# Single swaps in a minibinder against nucleoside 2-deoxyribosyltransferase

The target, a bacterial nucleoside 2-deoxyribosyltransferase: MDTNRRIVFLAGPMRGIPRPEGLAWRNEIKKLLEPQFKVLHAYRGREDKETFTDPRGAVIRDKSDVMRSDIVIVNDTSPNASMIGTAMEVFFAYSLNKTIIIFGEGHPSDYWLNYHCHIRVKALEEACDIVNRLFID

The starting design, a 67-residue minibinder: GLEPIRKEFRRIIALDNALEMAEEFFTHVAETMLEAQATGDEEYIAAVEKLLGEALPQAITRFEELR

The site is mostly helical. The target offers a hydrophobic stretch (I84, M88, F91, F92), an aromatic cluster (Y111, W112, Y115, H116) and charged residues including R15, R56 and K63. The binder meets them with its second and third helices.

All structures and outcomes here are computed, and none has been confirmed by experiment. Each variant makes one swap in the working design, the best so far, and is compared with it.

## I to T at position 60

Is this swap likely to harm binding?

Prediction: Yes, likely very harmful. In helix 3, the binder's I60 rests against the target's F91, W112, Y115 and H116. With threonine, no reliable complex emerges. A smaller, more polar side chain probably covers those rings poorly.

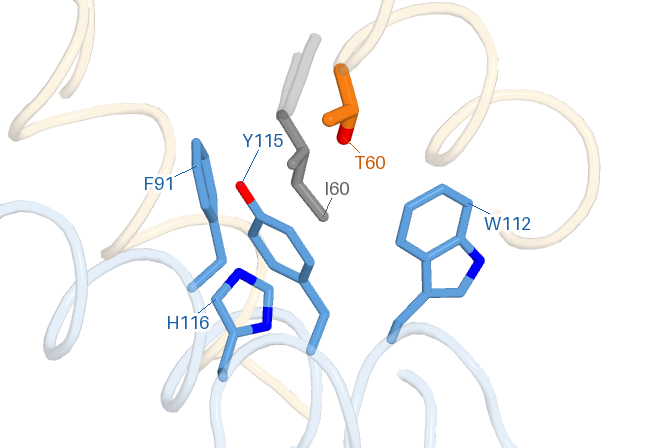
I to T at position 60, overlaid on the earlier pose, with the old side chain gray, the new one orange and target F91, W112, Y115 and H116 blue. Only one of the repeated predictions is pictured each time, with dashes for its possible hydrogen bonds; the text counts only contacts that most of the models share.

## L to D at position 52

Should we worry about aspartate here?

Prediction: Yes, binding is predicted to worsen sharply. The binder's L52 touches the target's I84, and the variant has no dependable placement. Burying a charge against that hydrocarbon side chain is probably costly.

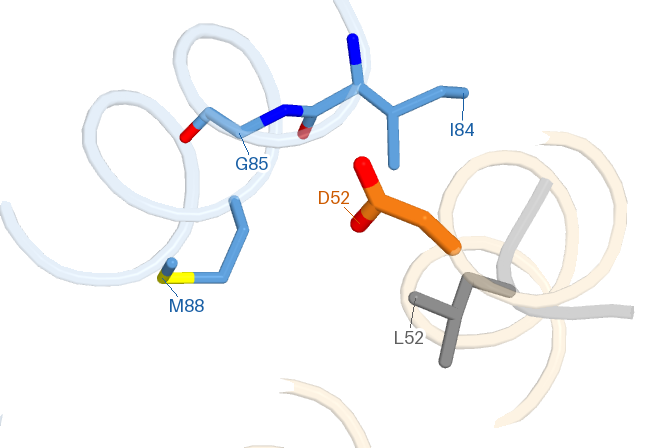
L to D at position 52, overlaid on the earlier pose, with target I84, G85 and M88.

## E to M at position 64

How does this swap rate for binding?

Prediction: Harmful, most likely. The binder's E64 hydrogen-bonds to the target's Y115. Methionine only leans on that tyrosine, and the binder's I60 loses touch with it. The tyrosine seems to prefer a polar partner here.

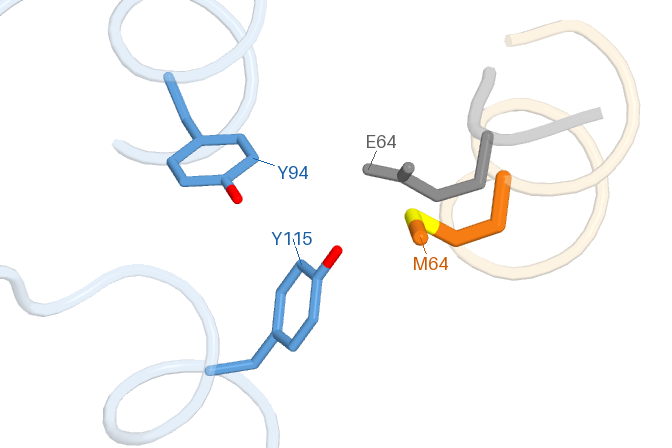
E to M at position 64, with target Y94 and Y115.

## E to M at position 31

How does this variant bind compared with the working design?

Prediction: It is expected to bind far more weakly. In helix 2, the binder's E31 lies against the target's R56. Methionine leaves the binder's placement uncertain, perhaps because it removes a negative charge beside the positive arginine.

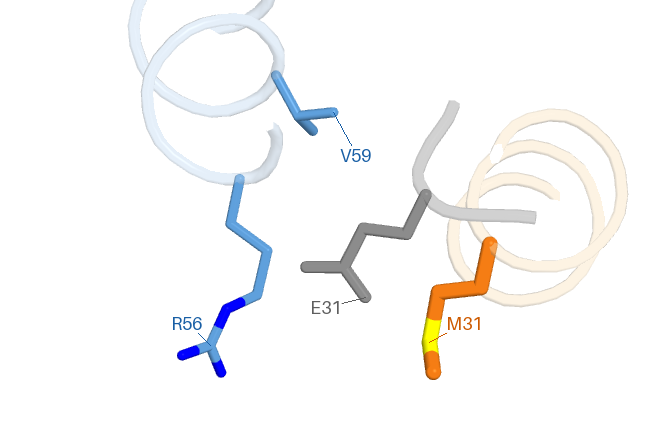
E to M at position 31, overlaid on the earlier pose, with target R56 and V59.

## E to I at position 31

Tighter, looser or the same with isoleucine?

Prediction: Much looser, as modelled. No convincing complex forms when this branched side chain replaces the glutamate beside the target's R56. Differently shaped hydrophobic residues fare alike, which suggests that the lost charge or polarity matters.

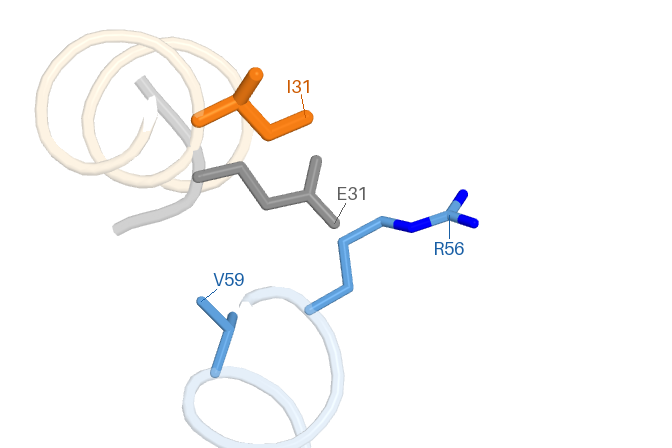
E to I at position 31, overlaid on the earlier pose, with target R56 and V59.

## L to D at position 34

Is aspartate here likely to hurt binding?

Prediction: Yes, a large loss is expected. The binder's L34 covers the target's P55 and V59, while the variant cannot be placed reliably. Those nonpolar side chains presumably offer a carboxylate nothing in exchange for its water.

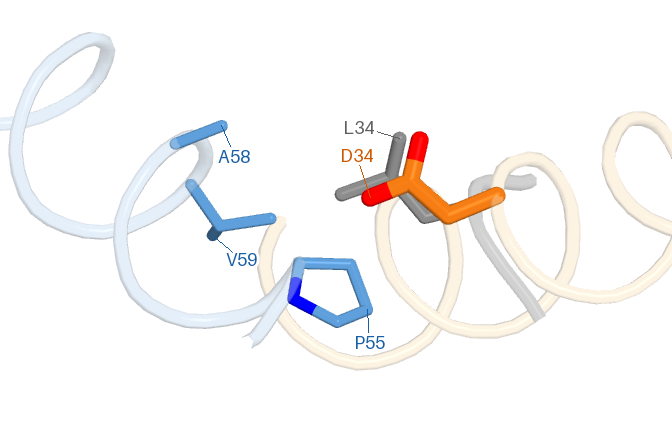
L to D at position 34, overlaid on the earlier pose, with target P55, A58 and V59.

## F to D at position 25

Is this swap cause for concern?

Prediction: Yes, predicted binding falls steeply. The binder's F25 meets the target's F91, ring against ring. Aspartate yields no trustworthy arrangement, probably because it trades that nonpolar surface for a charge.

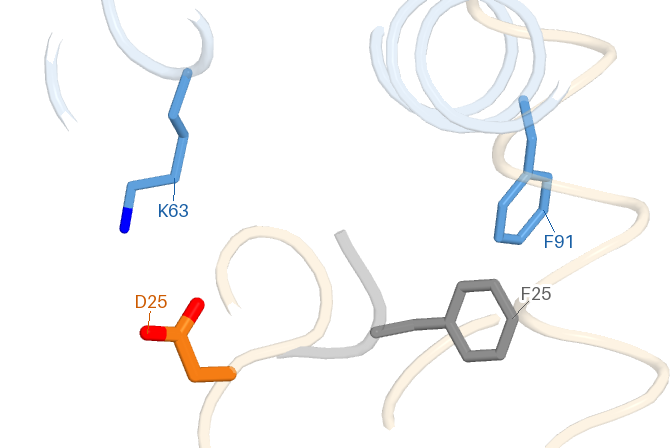
F to D at position 25, overlaid on the earlier pose, with target K63 and F91.

## F to W at position 26

How should we rate tryptophan here?

Prediction: Very harmful, most likely. The binder's F26 nestles among the target's D62, K63, M88, E89 and F92. With tryptophan, the binding arrangement is unresolved. The larger ring may not fit such an enclosed space.

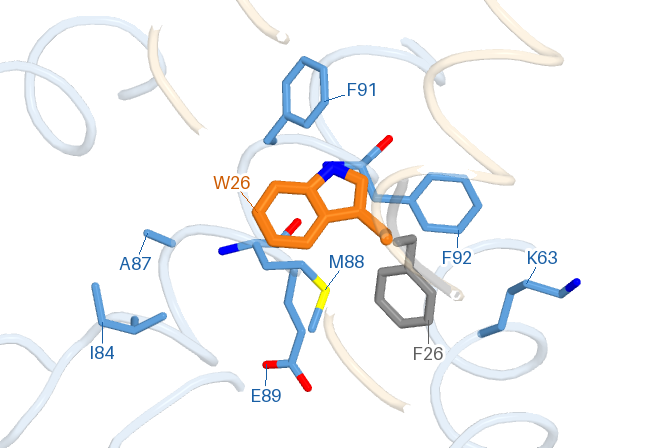
F to W at position 26, overlaid on the earlier pose, with target residues including K63, M88, E89 and F92.

## A to M at position 30

How does this variant's binding compare with the working design's?

Prediction: It is expected to bind more tightly. The binder's A30 reaches only the target's V59. Methionine keeps that contact and extends to the target's G85 and M88, apparently filling space that alanine leaves empty. M30 joins the working design.

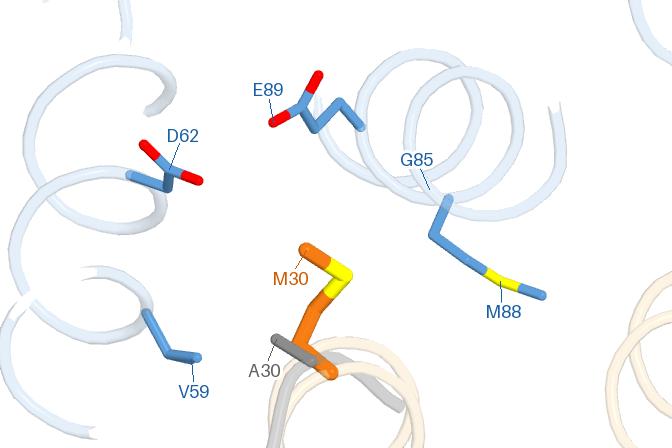
A to M at position 30, with target V59, D62, G85, M88 and E89.

## F to W at position 25

What is the verdict: tighter, looser or the same?

Prediction: Far looser, as computed. The binder's F25 now contacts the target's M88 as well as F91, and tryptophan gives no credible complex. Taken with the aspartate result, this suggests that both size and nonpolar character matter.

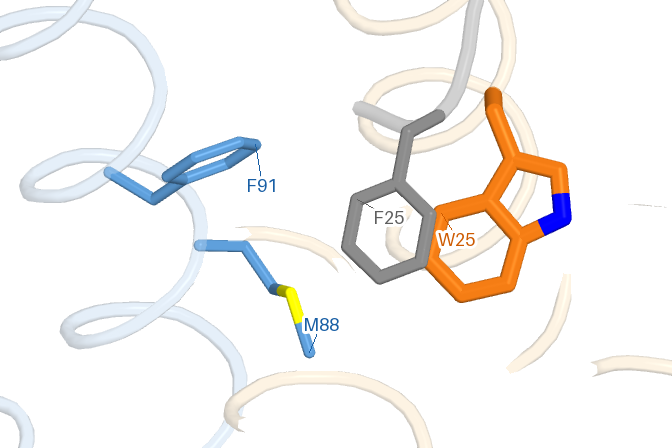
F to W at position 25, overlaid on the earlier pose, with target M88 and F91.

## A to G at position 22

Is glycine here likely to harm binding?

Prediction: Yes, severe harm is expected. The binder's A22 sets its methyl group against the target's F91, and without it the pose is uncertain. Glycine may also loosen helix 2 by making its backbone more flexible.

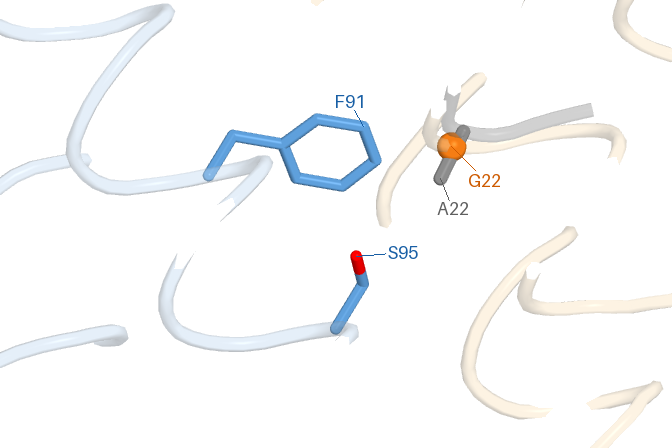
A to G at position 22, with target F91 and S95.

## P to T at position 57

Should we worry about threonine here?

Prediction: No, it is expected to enhance binding greatly. The binder's P57 only grazes the target's Y111, whereas threonine hydrogen-bonds to the target's W112. Removing proline may also steady helix 3. Although the binder's M33 loses contact with the target's I84, T57 is carried forward.

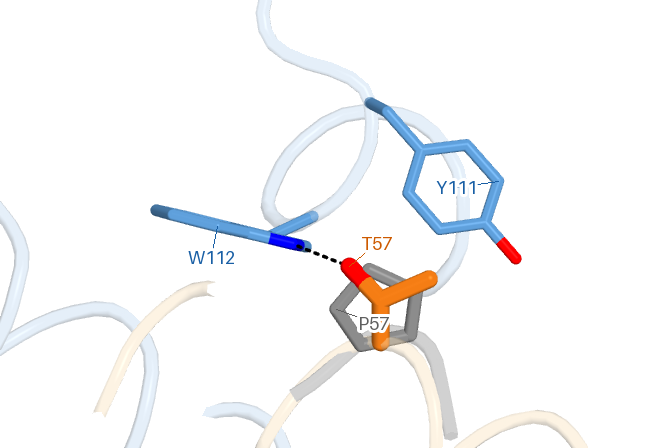
P to T at position 57, with target Y111 and W112.

## L to M at position 56

How does methionine rate here?

Prediction: Harmful, most likely. The binder's L56 sits against the target's A87, M88, F91 and W112. Methionine keeps only M88 and W112, and contacts along binder helix 2 reshuffle. Leucine's branched shape seems the better fit.

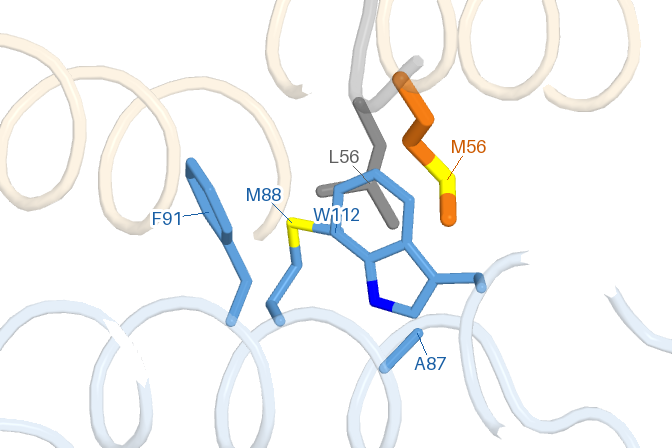
L to M at position 56, with target A87, M88, F91 and W112.

## I to T at position 60, alongside M30 and T57

How does this variant bind relative to the updated working design?

Prediction: Much more weakly, as modelled. The binder's I60 touches the target's F91, Y115 and H116, and threonine retains only Y115. This supports the idea that the aromatic cluster needs hydrophobic bulk.

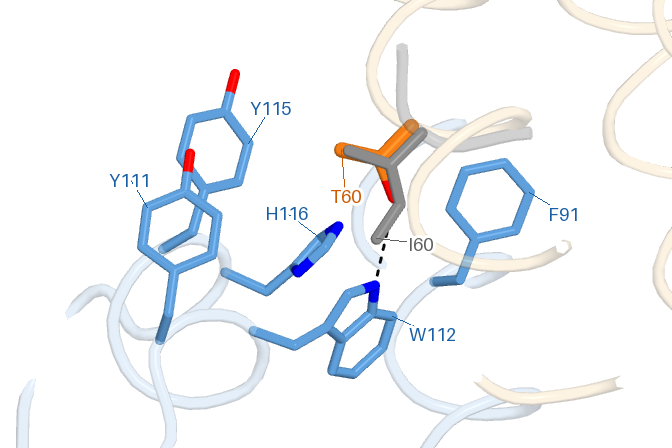
I to T at position 60, with target F91, Y111, W112, Y115 and H116.

## R to Y at position 67

Tighter, looser or unchanged with tyrosine?

Prediction: Much looser binding is expected. The binder's terminal R67 hydrogen-bonds to the target's Y94, while tyrosine merely brushes the target's N97. A rigid ring probably cannot reproduce arginine's flexible reach.

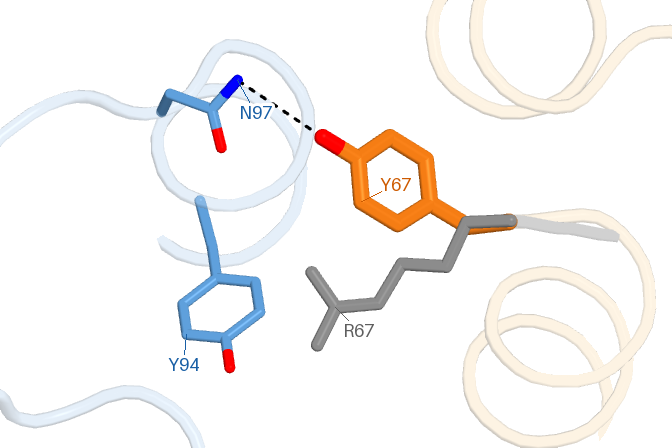
R to Y at position 67, with target Y94 and N97.

## M to L at position 33

Is leucine here likely to hurt binding?

Prediction: No, it is predicted to help. The binder's M33 touches the target's G85, whereas leucine settles against the target's I84, plausibly a better hydrophobic match. Elsewhere, binder M30 regains contact with target M88, and binder L19 leaves target S95. L33 enters the working design.

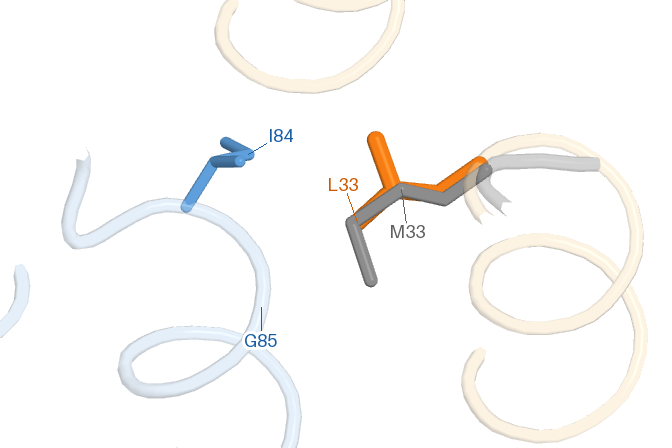
M to L at position 33, with target I84 and G85.

## D to E at position 16

Is this swap anything to worry about?

Prediction: Yes, binding is predicted to worsen greatly. Neither residue makes lasting contact with the target from this binder loop, so direct contacts do not explain the result. The effect may be indirect: binder T27 loses its hydrogen bond to target K63, and binder L56 parts from target A87 and F91.

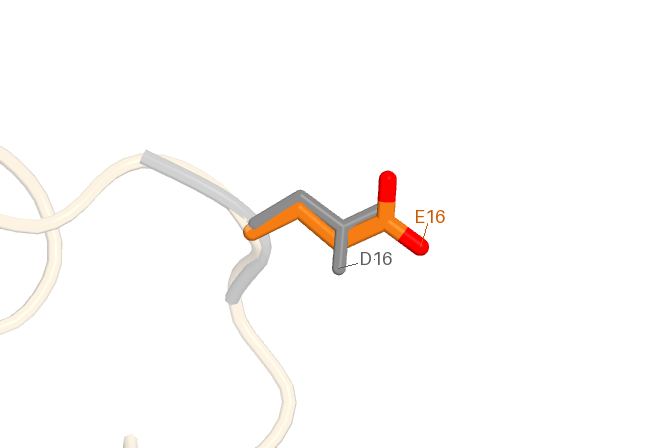
D to E at position 16, with no target residue near enough to draw.

## The final design

The best design carries A to M at position 30, M to L at position 33 and P to T at position 57. Its modelled interface is confident, and it is predicted to bind far better than the start.

Its sequence: GLEPIRKEFRRIIALDNALEMAEEFFTHVMETLLEAQATGDEEYIAAVEKLLGEALTQAITRFEELR

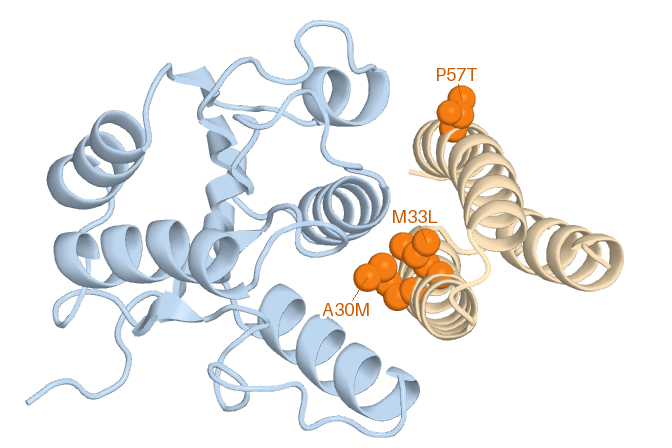
The final complex, with the target pale blue, the binder pale orange and the side chains that differ from the start as orange spheres.

## What this target wants

The predictions favor a closely fitted hydrophobic face. On binder helix 2, that means alanine at 22 and phenylalanine at 25 against target F91, with phenylalanine at 26 beside target M88 and F92. Further along, they favor a long methionine at 30 spanning target V59 and M88, and leucines at 33 and 34 against target I84 and P55. On helix 3, leucine is preferred at 52 and 56, with isoleucine at 60 facing the aromatic cluster.

Around that face, they favor polar partners: binder T57, E64 and R67 for target W112, Y115 and Y94, respectively, although the R67 hydrogen bond is not seen in the final complex. Binder E31 is best kept beside target R56.

They disfavor aspartate at 25, 34 or 52, tryptophan at 25 or 26, glycine at 22, proline at 57, threonine at 60 and methionine at 56, as well as hydrophobic replacements for the polar partners. Even a conservative swap without direct target contact, as at binder position 16, can carry a large predicted cost.